Engineer: The target is a nitrile hydratase alpha/thiocyanate hydrolase gamma domain-containing protein from Paenibacillaceae: MSKGEQLRQQIIQKAWADPAFKQLLLSDPRKALKEAFQIDVPPHIQLETLEETDSRYYLVIPPNPSTAIRNASDANVRAEW

The starting antibody Fv, numbered sequentially along each chain, is: VH: EVTLKESGPALVKPTQTLTLTCTFSGFSLSTDGVGVGWIRQPPGKALEWLANIMSSDLKYYNPSLKNRLTISKDTSKNQVVLTMTNMDPVDTATYYCARIFASGFAVWGQGTMVTVSS VL: DIQMTQSPSSLSASVGDRVTITCLASEDIFSFLAWYQQKPGKAPKLLIYAADLLHSGVPSRFSGSGSGTDYTLTISSLQPEDFATYYCQQNLARPPTFGGGTKVEIK

Predicted starting complex, target first:
């Protein structure tokens, strides 16, 4: 499991365990990540959170890695998120 | 350079309300992601979390004590105030305030001992 | 509430010894764990957060490890200033809860 996958899993687990964190994460994810993890999301990154339900799912299509990666910092950002 | 200091009475009678003030320097509660928490430690016993207040004014209380606790802040004075009603001898403890960091308690005040007895 | 069980409750060690302290959570806490050091008459000091991240100014002889329910604080070479009581704390769920402590004493 990559560091980005581990962090994503931790955020989800905290949201399930802590309803106040979940509410903040849904309304202001930058503030939620700063408070719980001391993570500063770069200002050029737009971050949205979505809550799935029994009848609402999201298919996420990431950027194509074979054409998008030109340096290690871009790859690291995407691997973490 | 982050420091916190607790102030309040050392002796409280049963049924009275305890009011503790945390005065801090080196940070501000106007900064996102910052908070102050209260923790107590009875003599020779484990630490027990009481309450948190965040820069956002979100407040969290220990469920076992929530009807007895009120937390507030005065950002301009760099102060956080905790009140605890209906004190009992079992509430005798050292009371600490601490700066919240990554959901933990990074810097603690020296603590203030509160004795509850008639 | 998530219960935190520390072991041992006390241990005796000599300067230079490797010391290991264990913290067991009643359910998976996903590395939402902190370690604190407390000397008699003093406030606790944060050593480790997020299970394995050293807080600023903490000597590198302190390290944290573990996952799931099982976590460990290690002092690689015990120093005279390390004789203290150590506490773990989970901060996955509210209320955050502390272990009962491990007292490290001079042998």
């Amino acid at each position: 499991m990559s560091k980005g996958e581990q962090l994503r899993q931790q955020i989800i687990q905290k949201a399930w365990a802590d309803p106040a964190f979940k509410q903040l994460l849904l309304s202001d994810p930058r503030k939620a990540l700063k408070e719980a993890f001391q993570i500063d999301v770069p200002p050029h990154i737009q971050l949205e959170t979505l809550e799935e339900t029994d009848s609402r799912y999201y298919l996420v299509i990431p950027p194509n890695p074979s054409t998008a990666i030109r340096n290690a910092s871009d790859a690291n950002v995407r691997a973490e998120w | 350079e982050v420091t916190l200091k607790e102030s309040g009475p050392a002796l409280v009678k049963p049924t009275q309300t305890l009011t503790l003030t945390c005065t801090f320097s080196g940070f501000s509660l106007s900064t996102d992601g910052v908070g102050v928490g209260w923790i107590r430690q009875p003599p020779g016993k484990a630490l027990e979390w009481l309450a948190n207040i965040m820069s956002s004014d979100l407040k969290y209380y220990n469920p076992s004590l929530k009807n007895r606790l009120t937390i507030s802040k005065d950002t301009s004075k760099n102060q956080v105030v905790l009140t605890m009603t209906n004190m009992d001898p079992v509430d005798t403890a050292t009371y600490y305030c601490a700066r919240i960091f990554a959901s933990g308690f990074a810097v603690w005040g020296q603590g203030t001992m509160v004795t509850v007895s008639s | 509430d998530i219960q935190m069980t520390q072991s041992p409750s006390s241990l005796s060690a000599s300067v230079g010894d490797r010391v290991t302290i264990t913290c067991l959570a009643s359910e998976d806490i996903f590395s939402f764990l902190a370690w604190y050091q407390q000397k008699p008459g003093k406030a606790p000091k944060l050593l480790i957060y997020a299970a394995d991240l050293l807080h600023s100014g903490v000597p590198s002889r302190f390290s944290g490890s573990g996952s799931g329910t099982d976590y460990t604080l290690t002092i690689s070479s015990l120093q005279p200033e390390d004789f203290a009581t150590y506490y773990c704390q989970q901060n996955l769920a509210r209320p955050p809860t502390f272990g009962g402590g491990t007292k490290v004493e001079i042998k």

Analyst: All structures and binding changes here are computed predictions, not observations.

Engineer: With H: and L: marking the binder's heavy and light chains, and target residues unprefixed, where does L: leucine 92 to glutamine plus L: arginine 94 to tyrosine stand against the start?

Analyst: Behind it in predicted binding, so the start remains the template, our running best. L:Leu92 lies against Lys14 and Ala17 and hydrogen-bonds to Lys14 through its backbone, while L:Arg94 forms a salt bridge with Asp18. The variant cannot be placed reliably, and neither substitution can be blamed alone.

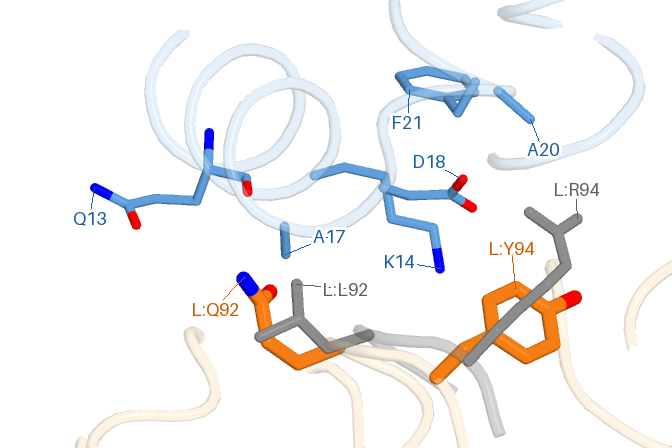
L: leucine 92 to glutamine and L: arginine 94 to tyrosine near Lys14, Ala17 and Asp18, with old side chains gray, new ones orange and target residues blue. Throughout, dashed lines are the polar contacts of just the one model drawn; the text follows the consensus of the predictions, so the two can differ.

Engineer: Would dropping H: tyrosine 60 to leucine plus H: phenylalanine 101 to threonine mean missing a better binder?

Analyst: No, predicted binding declines. H:Tyr60 rests on Ala20 and H:Phe101 on Gln38, whereas leucine only grazes Ala20 and threonine Glu35. H:Ala102 gains contact with Phe37 and Gln38, apparently too little to replace the rings.

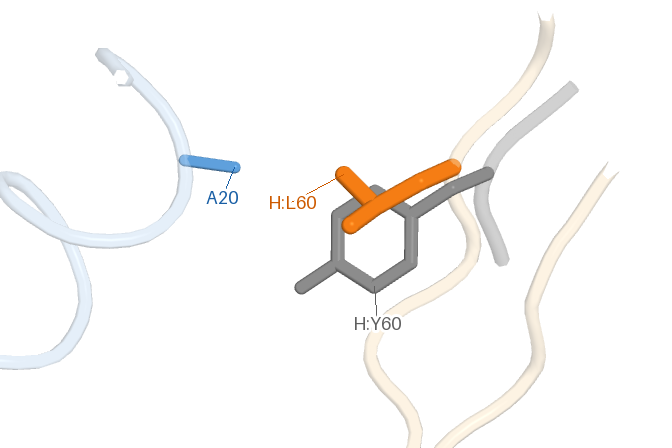
H: tyrosine 60 to leucine beside Ala20.

Engineer: Does H: glycine 104 to serine weaken or strengthen the grip?

Analyst: It strengthens the predicted grip and enters the template. Neither residue steadily touches the target, but H:Ala102 now meets Gln38, and H:Ser103 hydrogen-bonds to the Ala36 backbone. Serine is less flexible than glycine and may steady CDR-H3.

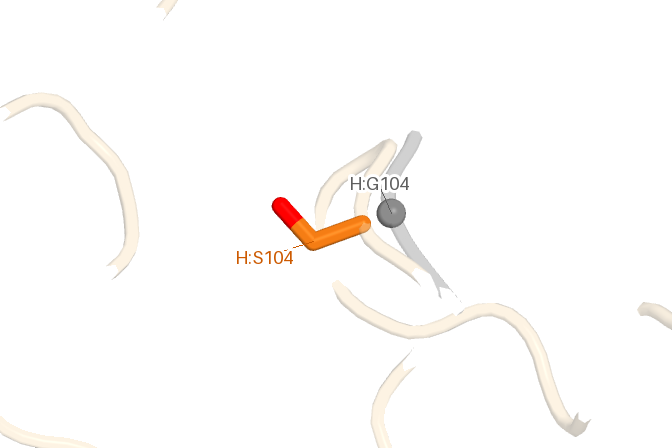
H: glycine 104 to serine, with no target residue close enough to draw.

Engineer: Where does L: phenylalanine 32 to tyrosine plus L: arginine 94 to leucine stand?

Analyst: Far behind the template in predicted binding. L:Phe32 nestles against Gln10, Lys14 and Phe37, where an added hydroxyl may fit poorly, and leucine cannot keep the salt bridge to Asp18. The variant has no dependable pose, so both explanations are tentative.

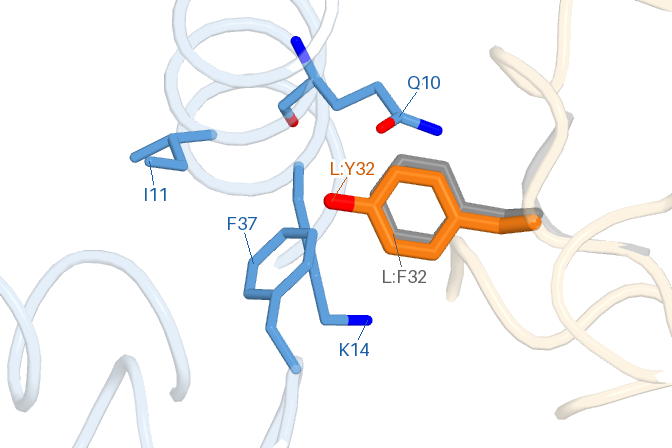
L: phenylalanine 32 to tyrosine, laid onto the earlier pose near Gln10, Lys14 and Phe37.

Engineer: Would I miss an improvement by skipping L: phenylalanine 32 to arginine?

Analyst: No, computed binding falls sharply, and the new contacts are uncertain. This CDR-L1 site probably prefers a nonpolar ring against Phe37 and the hydrocarbon stem of Lys14, whose charge could also repel arginine.

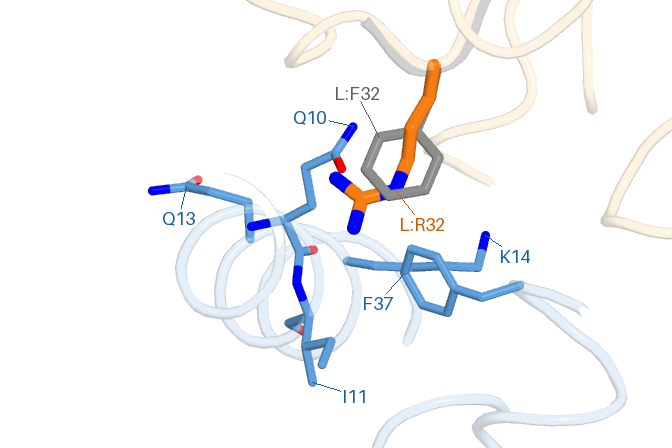
L: phenylalanine 32 to arginine, laid onto the earlier pose near Gln10, Lys14 and Phe37.

Engineer: What does L: alanine 93 to lysine plus L: arginine 94 to tyrosine do to the grip?

Analyst: The modelled grip strengthens, and both join the template. L:Lys93 keeps alanine's contact with Ala17, and L:Tyr94 still lies against Asp18, without the salt bridge. H:Tyr60 now hydrogen-bonds to Asp18, perhaps compensating. H:Asp32 also reaches Lys31, and H:Leu58 shifts from Leu24 to Ala20. Neither substitution earns sole credit, but tyrosine's presence here casts suspicion on L:Gln92 in the first trial.

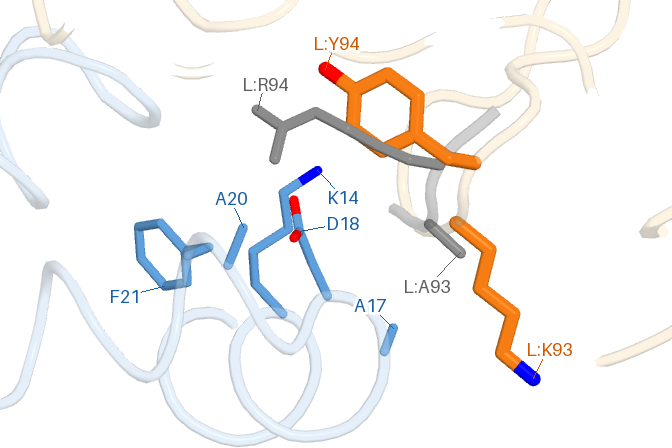
L: alanine 93 to lysine and L: arginine 94 to tyrosine near Ala17 and Asp18.

Engineer: How does H: glycine 33 to glutamine plus L: histidine 55 to tyrosine compare with that template?

Analyst: It is ahead in predicted binding, and both carry forward. H:Gln33 keeps glycine's backbone hydrogen bond to Gln38 and adds packing against Lys34 and Glu35. H:Ser55 gains hydrogen bonds to Glu35, although H:Asp32 leaves Lys31 and L:Leu92 loses its packing against Lys14. Neither L:His55 nor L:Tyr55 steadily touches the target, so glutamine filling space beside the helix is the likelier cause, though this trial does not isolate it.

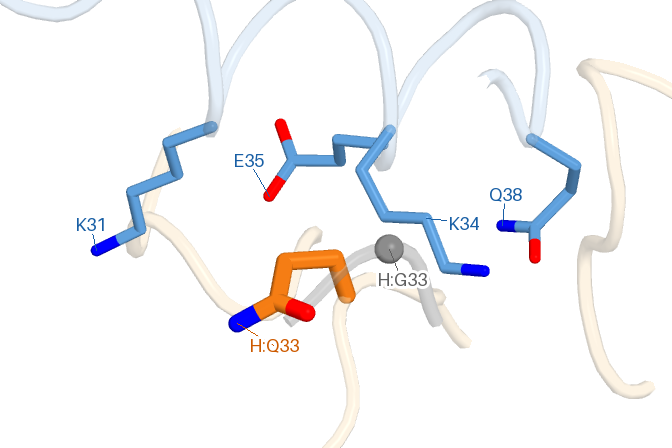
H: glycine 33 to glutamine near Lys34, Glu35 and Gln38.

Engineer: Would leaving out L: lysine 93 to alanine cost me a better binder?

Analyst: No, it is predicted to bind about the same, and the template keeps lysine. Contact with Ala17 thins, while H:Gln33 picks up Lys31. Lysine seems dispensable, which points toward L:Tyr94 in their earlier joint gain.

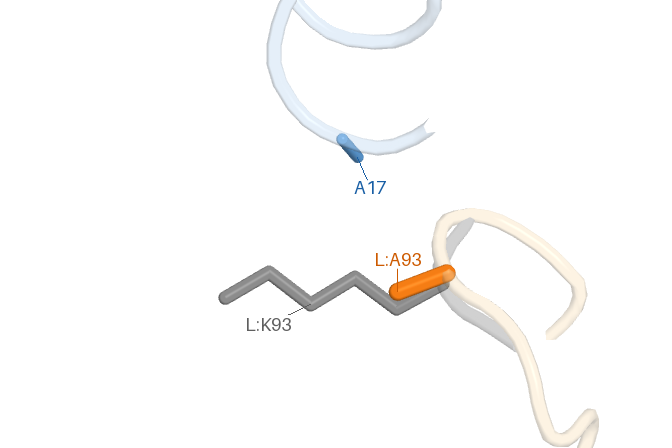
L: lysine 93 to alanine beside Ala17.

Engineer: Does H: alanine 102 to leucine tighten or loosen the hold?

Analyst: It greatly loosens the predicted hold. Leucine still meets Phe37 and Gln38, but H:Ser103 loses its hydrogen bond to the Ala36 backbone, and L:Phe30 loses Gln9. The extra bulk plausibly pushes a close-fitting loop out of position.

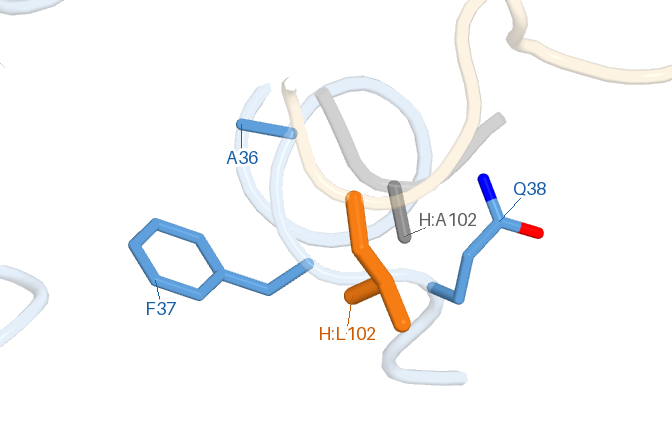
H: alanine 102 to leucine near Ala36, Phe37 and Gln38.

Engineer: Where does H: leucine 58 to glycine plus L: asparagine 91 to valine land?

Analyst: Behind the template in modelled binding. Glycine gives up leucine's contact with Ala20. Valine only brushes Lys14, and the backbone hydrogen bonds to that lysine from L:Asn91 and L:Leu92 both disappear. Either site could account for the decline, which comes despite H:Gln33 gaining Lys31.

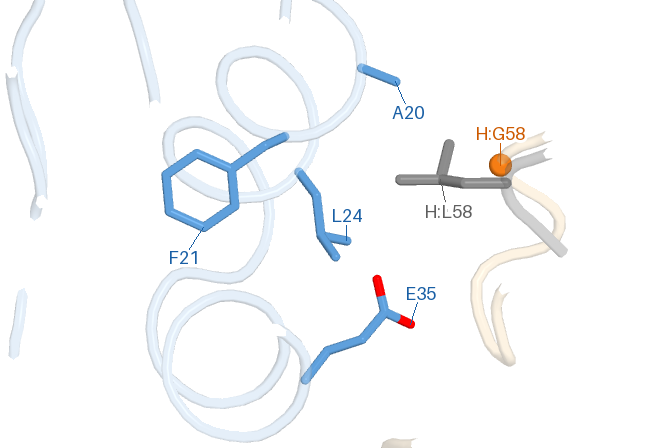
H: leucine 58 to glycine near Ala20, Phe21 and Leu24.

Engineer: If I discard H: tyrosine 60 to arginine plus L: serine 31 to glutamate, do I lose an improvement?

Analyst: No, binding is expected to decline. Arginine makes a salt bridge with Asp18 but gives up tyrosine's hydrogen bond there and its packing against Asp18 and Ala20. H:Ser55 also loses its backbone bond to Glu35. L:Glu31, like serine, hardly reaches Gln10, so I suspect the missing ring without excluding the glutamate.

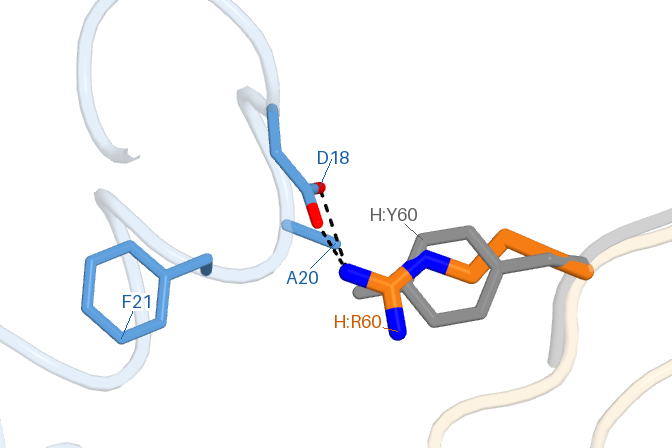
H: tyrosine 60 to arginine near Asp18, Ala20 and Phe21.

Engineer: Is the grip stronger or weaker with H: methionine 54 to tryptophan plus H: phenylalanine 101 to tryptophan?

Analyst: Much weaker, as modelled. H:Trp54 keeps the contact with Glu35, and H:Trp101 keeps Gln38 and even adds a hydrogen bond to it. H:Gln33 gains Lys31, but H:Ala102 loses Phe37. Crowding is possible, though these contacts do not explain so large a drop.

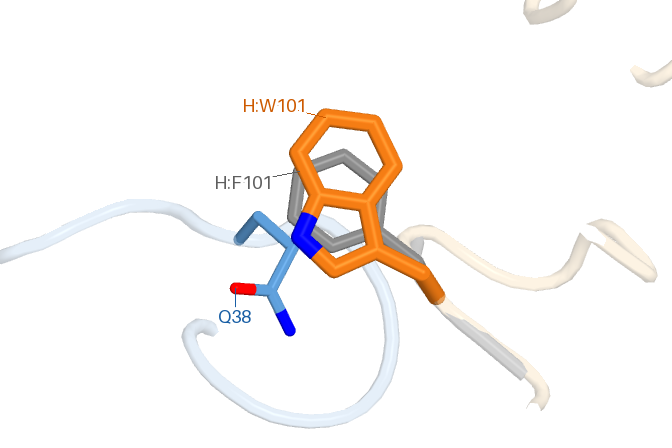
H: phenylalanine 101 to tryptophan beside Gln38.

Engineer: Where does L: serine 31 to arginine stand?

Analyst: Level in predicted binding, so the template stays. Both side chains merely skim Gln10, suggesting a peripheral position where positive charge adds little.

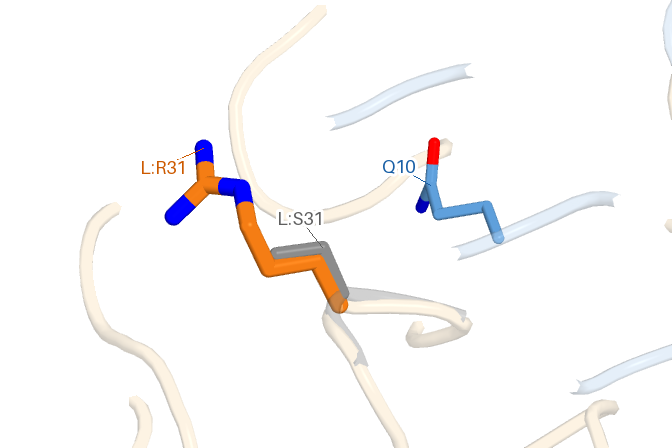
L: serine 31 to arginine beside Gln10.

Engineer: Would passing over H: glutamine 33 to arginine plus H: phenylalanine 101 to histidine mean missing a better binder?

Analyst: No, computed binding weakens. Arginine retains Lys34 but loses the Glu35 contact and the backbone bond to Gln38, and it brings positive charge close to Lys31. Histidine still rests on Gln38. Repulsion is a plausible cause, though the smaller, more polar ring may contribute.

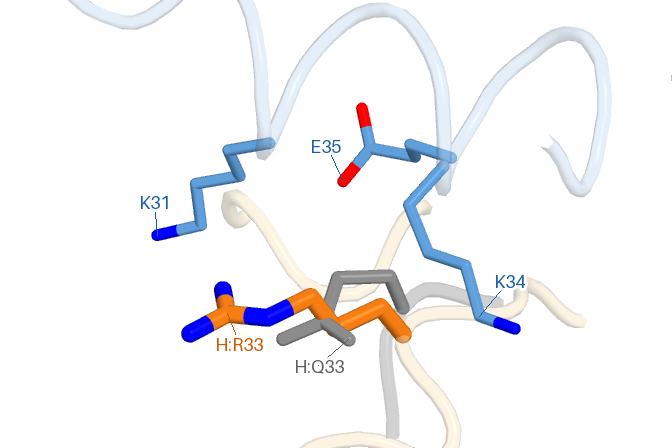
H: glutamine 33 to arginine near Lys31, Lys34 and Glu35.

Engineer: Does L: asparagine 91 to proline weaken or strengthen the grip?

Analyst: It weakens the predicted grip. The backbone hydrogen bond to Lys14 survives, and L:Leu92 regains packing against that lysine, so the contacts do not explain the result. Proline may strain CDR-L3.

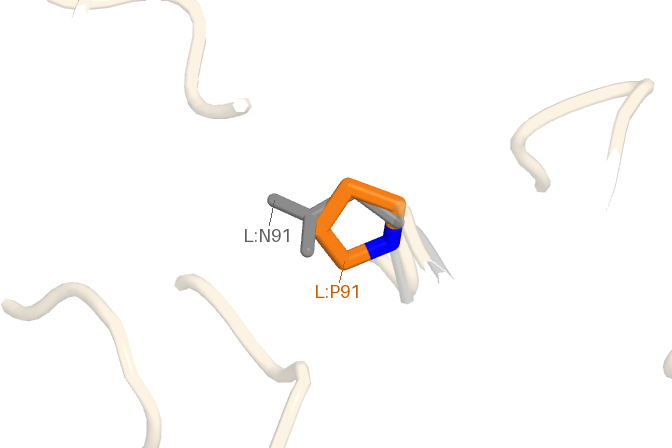
L: asparagine 91 to proline, with no target residue close enough to draw.

Engineer: Which design is best overall?

Analyst: The template carrying H: glycine 33 to glutamine, H: glycine 104 to serine, L: histidine 55 to tyrosine, L: alanine 93 to lysine and L: arginine 94 to tyrosine. Its predicted binding is far better than the start's, with a confidently modelled interface. Its sequence is: VH: EVTLKESGPALVKPTQTLTLTCTFSGFSLSTDQVGVGWIRQPPGKALEWLANIMSSDLKYYNPSLKNRLTISKDTSKNQVVLTMTNMDPVDTATYYCARIFASSFAVWGQGTMVTVSS VL: DIQMTQSPSSLSASVGDRVTITCLASEDIFSFLAWYQQKPGKAPKLLIYAADLLYSGVPSRFSGSGSGTDYTLTISSLQPEDFATYYCQQNLKYPPTFGGGTKVEIK

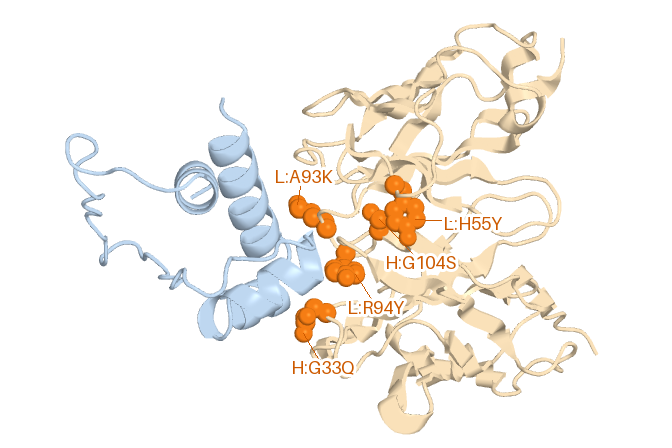
The final complex, with the target pale blue, the binder pale orange and side chains that differ from the start as orange spheres.

Engineer: What does this target want from a binder?

Analyst: Along Lys34 to Gln38, the predictions favor a close fit with neutral hydrogen-bonding groups. H:Gln33 and H:Met54 pack against Glu35, while H:Ser55 and H:Ser56 hydrogen-bond to it. CDR-H3 does best with the H:Phe101 ring on Gln38, a small H:Ala102, H:Ser103 bonded to Ala36, and H:Ser104 apparently in support.

Along Gln9 to Ala20, they favor aromatic and nonpolar side chains: L:Phe30 and L:Phe32 on the helix, H:Tyr60 and L:Tyr94 at Asp18, and H:Leu58 at Ala20. The backbones of L:Asn91 and L:Leu92 hold Lys14.

They argue most clearly against leucine's bulk at H:Ala102, arginine at L:Phe32 and proline at L:Asn91. The paired trials also caution against positive charge near Lys31, and against trading tyrosine packing for a salt bridge to Asp18.